# Shaping a minibinder for a worm enzyme

Our target is the putative 6-pyruvoyl tetrahydrobiopterin synthase of Caenorhabditis elegans: MFRMPIVTMERVDSFSAAHRLHSEKLSDAENKETFGKCNNSNGHGHNYVWKVKLRGEVDPTSGMVYDLAKLKKEMSLVLDTVDHRNLDKDVEFFKTTVSTSENVAIYMFEKLKSVMSNPSVLYKVTIEETPKNIFTYKGC

We start from this 66-residue minibinder: ESEEERAFKKGFREFMVALRDKVKAEIARLKKAGRKEEAKKLSDEYHKLLGKLFDAAEEYLEENFQ

In silico complex, binder last:
Amino acid sequence: MFRMPIVTMERVDSFSAAHRLHSEKLSDAENKETFGKCNNSNGHGHNYVWKVKLRGEVDPTSGMVYDLAKLKKEMSLVLDTVDHRNLDKDVEFFKTTVSTSENVAIYMFEKLKSVMSNPSVLYKVTIEETPKNIFTYKGC
Amino acid sequence: ESEEERAFKKGFREFMVALRDKVKAEIARLKKAGRKEEAKKLSDEYHKLLGKLFDAAEEYLEENFQ
């Protein structure tokens, strides 16, 4: 019995989006206390870095874990939903879910999974809100 | 995951990729022709349609395969 090698690969892209940290489950005072300046009603924005890490067996015919050209197109579909948008106003998921970077990571993971030709190799999504604020989700 | 669910997901993915490719090509053509307002309008319509298509597919999957 011969086991195929497991390899991890990563593709990185970026997008810019505006948002406000606000929970419908909190009072105005609680929102201000919880989110501070991020609760400002005018909103604010980030230049997010999105890292997609895949992990799987190397296909013995193609030599690939996943076709990078295909991954690029699939990631672009997801990026189109958030890039240069207001997350809270333009993205249905964020109308009922606070647009924290944790939830952005969850959103980007699940949306990419929904359009991948082989979602079983989707290992991790990382969102960098800033170079110092980094959030990773691996589907559970 | 049933064969039917997998076939739907594959069809949806392929449709979305093809739609994006055609829309992006038309936007690029309009920009090259100096028709920037038409390119912007098409881009805005695409983003609105994209959200609706994701929502519709998710609803269909939930109603038929959950």

The site on the target is mostly helical, with hydrophobic Leu77 and Val115 among polar residues such as Lys73, Asp80, Thr81, Arg85 and Lys111. The binder meets it with two helices: the first presents Arg13, Met16 and Arg20, while the second presents His47, Leu50 and Phe54, among others.

All the structures and effects on binding we discuss are computed, not measured, and reflect how a structure predictor judges the interface. Each round makes one substitution in the best design so far and is compared with that design.

## Valine 17 to phenylalanine

We begin by changing valine 17 to phenylalanine, and the result is far superior by the score. From the binder's first helix, valine only grazes the target's Lys73 and Leu77. The ring rests against both and reaches Glu74, probably filling space that valine leaves empty. Two polar links disappear elsewhere, yet the design comes out ahead, and we keep Phe17.

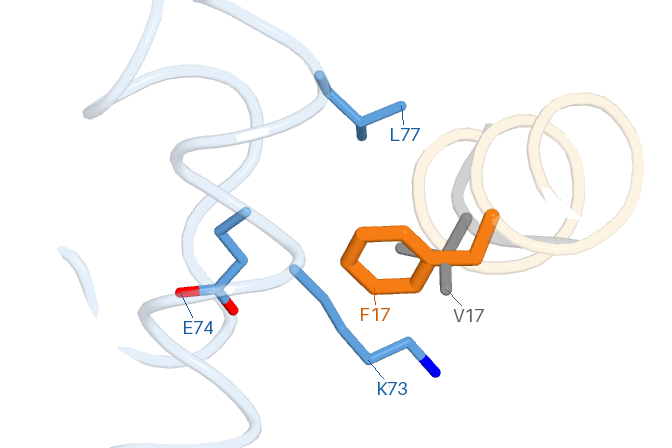
Valine 17 (gray) to phenylalanine (orange), with the target's Lys73, Glu74 and Leu77 in blue. Each close-up shows one of several predicted models, with close polar atoms joined by dashes; a bond that most other predictions lack is treated as absent in the text.

## Arginine 20 to methionine

One turn along, changing arginine 20 to methionine is predicted to be damaging. Arginine lies against the target's Leu77 and forms a salt bridge with Asp80. Methionine touches Lys73, Ser76 and Leu77 but has no charge to offer Asp80, which plausibly explains the loss. Arg20 stays.

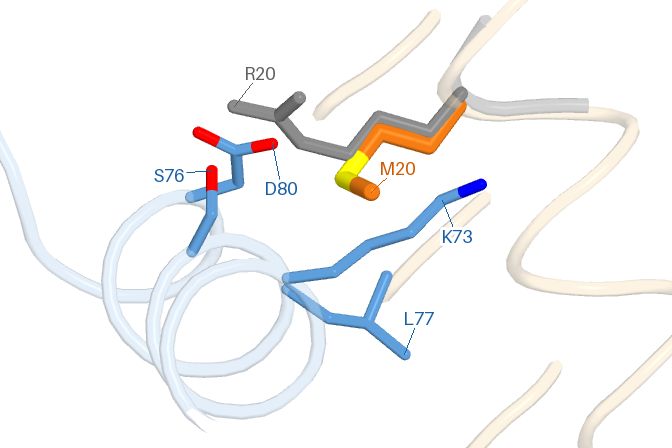
Arginine 20 to methionine, with the target's Lys73, Ser76, Leu77 and Asp80.

## Aspartate 55 to lysine

On the second helix, we change aspartate 55 to lysine, and the predicted effect is positive. Aspartate hardly reaches the target's Glu92, and both are negatively charged. Lysine is longer and oppositely charged, and its new salt bridge with Glu92 may be the reason for the gain. We carry Lys55 forward.

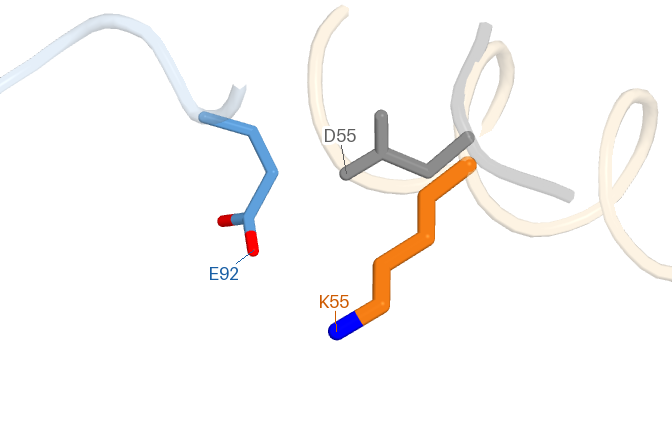
Aspartate 55 to lysine, beside the target's Glu92.

## Phenylalanine 54 to tyrosine

Next door, changing phenylalanine 54 to tyrosine is expected to give a weaker binder. Phenylalanine nestles among the target's Leu77, Thr81, Lys111 and Val115. Tyrosine loses Leu77, and the binder's Lys55 loses its salt bridge. Perhaps the added hydroxyl sits poorly against this largely nonpolar patch. We retain Phe54.

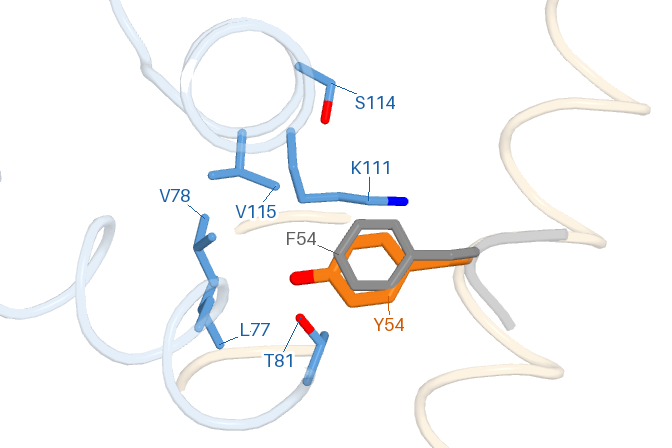
Phenylalanine 54 to tyrosine, among the target's Leu77, Thr81, Lys111 and Val115.

## Histidine 47 to valine

Changing histidine 47 to valine is predicted to be tolerated, with no clear gain or loss. This second-helix histidine hydrogen-bonds to the backbone of the target's Thr81 and touches Thr81, Arg85 and Asp90. Valine keeps only Arg85. New contacts elsewhere, including a salt bridge from binder Arg13 to target Glu74, may compensate. His47 remains.

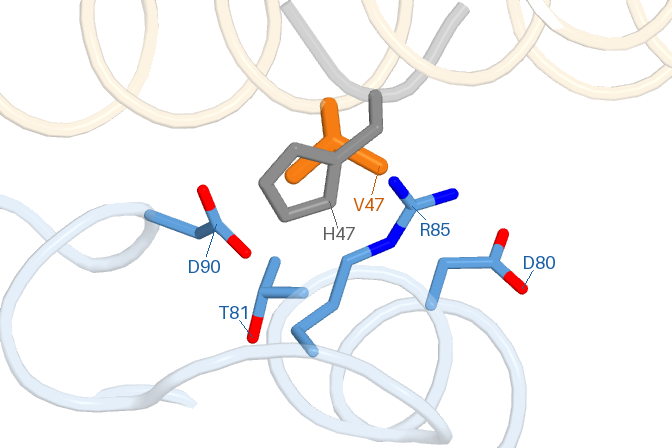
Histidine 47 to valine, with the target's Asp80, Thr81, Arg85 and Asp90.

## Histidine 47 to tyrosine

At the same position, histidine 47 to tyrosine is far inferior by the score. Tyrosine leans on the target's Asp80 and Arg85, giving up Thr81 and Asp90, while binder Asp44 loses its salt bridge to Arg85. Valine also gives up the backbone hydrogen bond, so the bulkier ring is the likelier problem. We discard it.

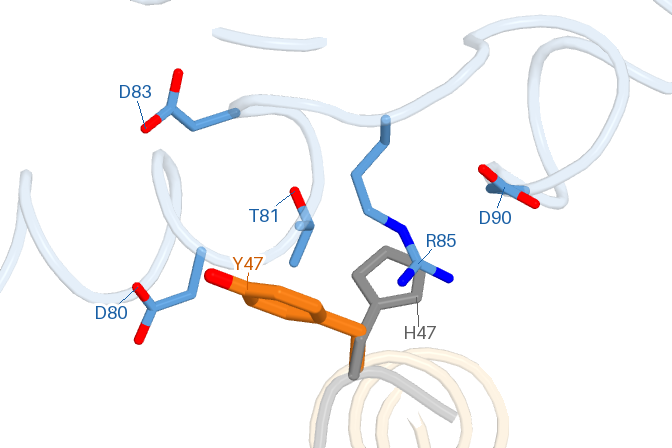
Histidine 47 to tyrosine, near the target's Asp80, Thr81, Arg85 and Asp90.

## Arginine 13 to leucine

Back on the first helix, the predicted effect of changing arginine 13 to leucine is about neutral. Arginine stretches across the target's Val115, Met116 and Ser117, whereas leucine touches only Val115. This suggests that reaching the loop beyond Val115 adds little here. The best design so far keeps Arg13.

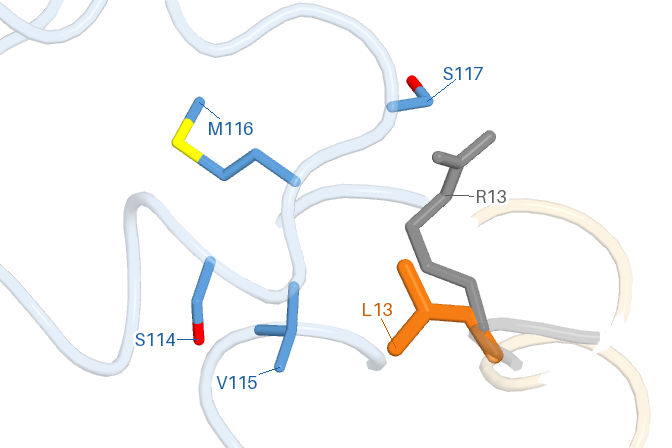
Arginine 13 to leucine, with the target's Ser114, Val115, Met116 and Ser117.

## Serine 43 to aspartate

When we change serine 43 to aspartate, the design is roughly equal by the score. Serine, on the second helix, only brushes the target's Arg85. Aspartate makes a salt bridge and a backbone hydrogen bond with it, so the local contacts do not explain the flat result. We stay with Ser43.

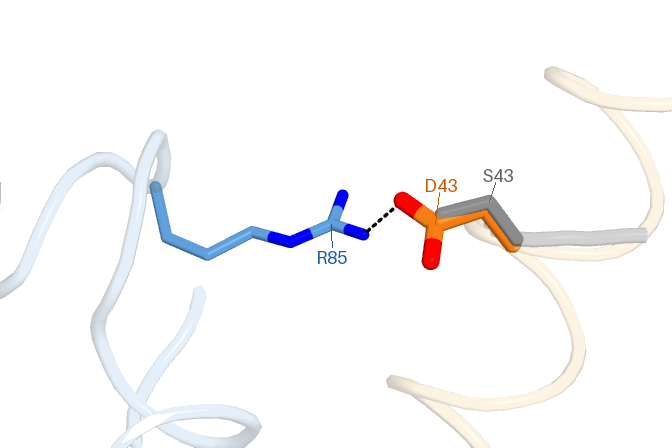
Serine 43 to aspartate, beside the target's Arg85.

## Lysine 24 to tyrosine

Changing lysine 24 to tyrosine on the first helix is expected to give a binder of similar strength. Lysine forms a salt bridge with the target's Asp80, while tyrosine rests against it and supplies a hydrogen bond. The carboxylate seems to accept either partner, and we leave Lys24 in place.

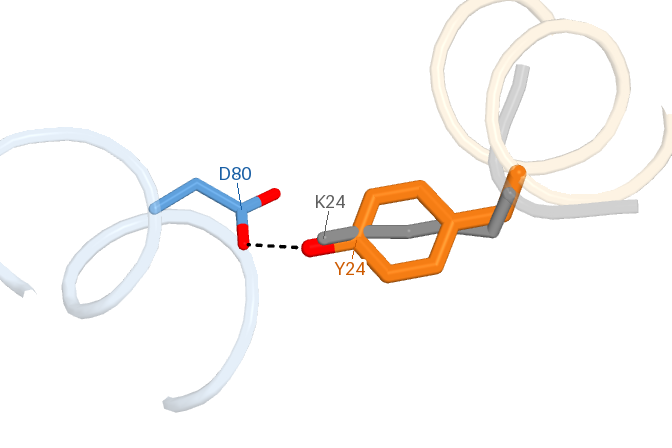
Lysine 24 to tyrosine, beside the target's Asp80.

## Alanine 57 to asparagine

This round changes alanine 57 to asparagine, which is predicted to be advantageous. Alanine has no consistent contact from its place on the second helix, but the longer amide hydrogen-bonds to the backbone of the target's Ser114. Elsewhere, binder Arg13 gains a salt bridge to target Glu74, while binder Asp21 and Lys55 lose theirs. The new hydrogen bond is therefore a likely contributor, though perhaps not the only one. We adopt Asn57.

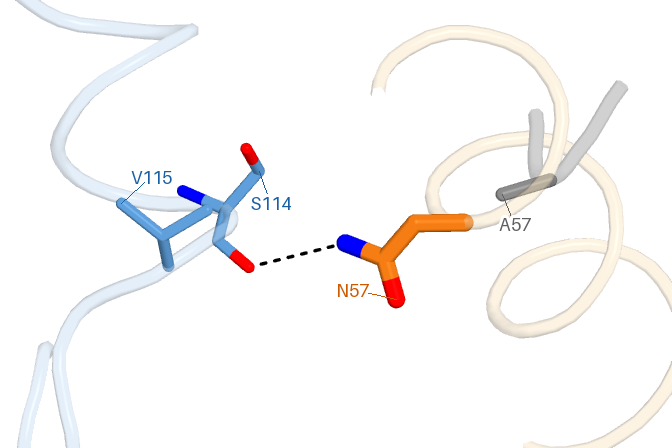
Alanine 57 to asparagine, with the target's Ser114 and Val115.

## Phenylalanine 54 to valine

With phenylalanine 54 changed to valine, the design is expected to be a much weaker binder. The ring now spans the target's Leu77, Val78, Thr81, Lys111 and Val115, whereas valine scarcely reaches Lys111 and Ser114. Being hydrophobic is apparently not enough without the size to fill this space. Phe54 stays.

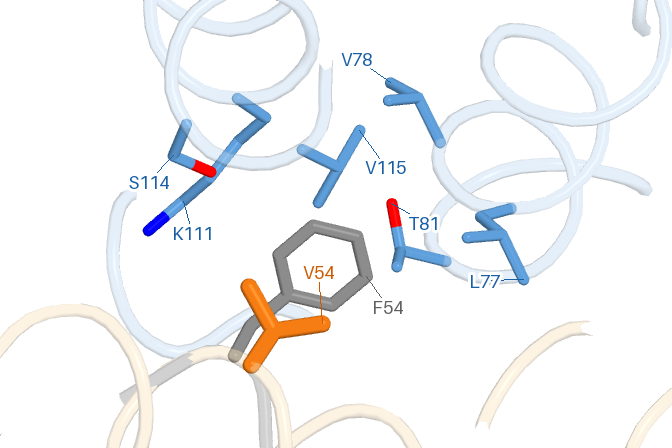
Phenylalanine 54 to valine, among the target's Leu77, Val78, Thr81, Lys111 and Val115.

## Histidine 47 to phenylalanine

Changing histidine 47 to phenylalanine is predicted to be severely damaging. Histidine sits against the target's Thr81, Arg85 and Asp90, but the variant cannot be placed reliably, so we have no new contacts to interpret. Together with tyrosine, it suggests that six-membered rings fit poorly here. We keep His47.

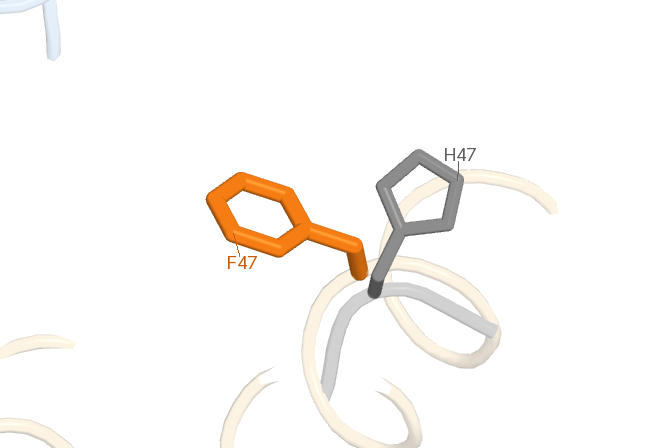
Histidine 47 to phenylalanine, with the previous binder overlaid on the new pose and no target residue near enough to draw.

## Methionine 16 to tryptophan

For methionine 16 to tryptophan, the predicted effect is strongly negative. This first-helix methionine touches the target's Leu77, and tryptophan adds Val115. However, the binder's nearby Arg13 loses its contacts with Glu74 and Val115. The rigid indole may crowd the interface, although the tolerance for leucine at position 13 suggests that these losses are not the whole explanation. Met16 remains.

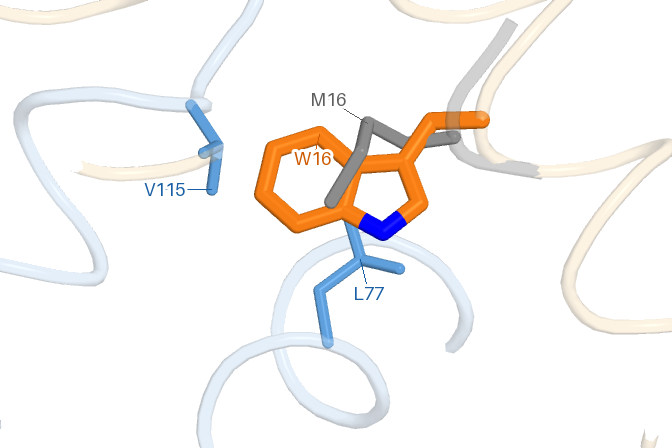
Methionine 16 to tryptophan, with the target's Leu77 and Val115.

## Leucine 50 to asparagine

Changing leucine 50 to asparagine leaves the design far inferior by the score. Leucine, on the second helix, presses against the target's Asp80 and Thr81. Asparagine only skims them and Leu77, and the binder's Arg13 and Asn57 lose polar links. An amide is probably a poor replacement for snug hydrocarbon packing. We retain Leu50.

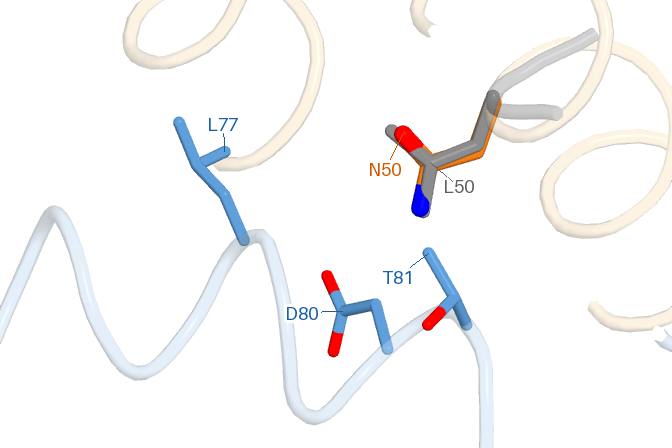
Leucine 50 to asparagine, with the target's Leu77, Asp80 and Thr81.

## Glutamate 58 to aspartate

Shortening glutamate 58 to aspartate is expected to give a weaker binder. Both form a salt bridge from the second helix to the target's Lys111, but only glutamate also lies against that residue. Its extra methylene may supply useful reach and packing, so Glu58 stays.

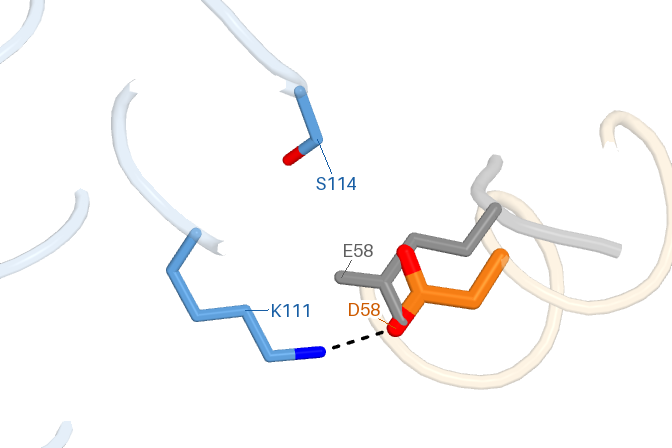
Glutamate 58 to aspartate, with the target's Lys111 and Ser114.

## What this target wants

The best design overall carries Phe17, Lys55 and Asn57. It is far superior to the start by the score, and its interface is predicted with confidence: ESEEERAFKKGFREFMFALRDKVKAEIARLKKAGRKEEAKKLSDEYHKLLGKLFKANEEYLEENFQ

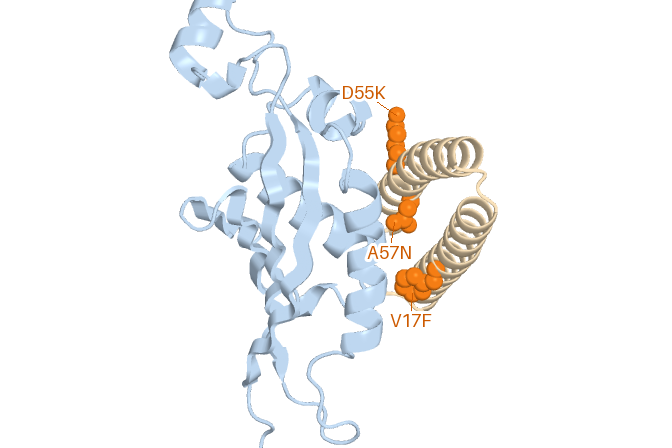
The final complex, with the target in pale blue, the binder in pale orange and the substituted side chains as orange spheres.

The predictions favor a closely fitted hydrophobic center, with the binder's Met16, Phe17, Leu50 and Phe54 covering the target around Leu77, Thr81 and Val115. Around that center, they favor polar side chains long enough to reach a partner on the target: Arg20 for Asp80, Asn57 for the Ser114 backbone and Glu58 for Lys111. Lysine is preferred to aspartate at binder position 55, although its salt bridge is absent from the final model. Binder positions 13, 24 and 43 each tolerate the one alternative tried, and position 47 accepts histidine or valine.

On the binder, the predictions argue against tyrosine or phenylalanine at 47, tryptophan at 16, and shrinking or hydroxylating Phe54. They also favor keeping position 50 nonpolar, position 20 positively charged and the acid at 58 at its full length.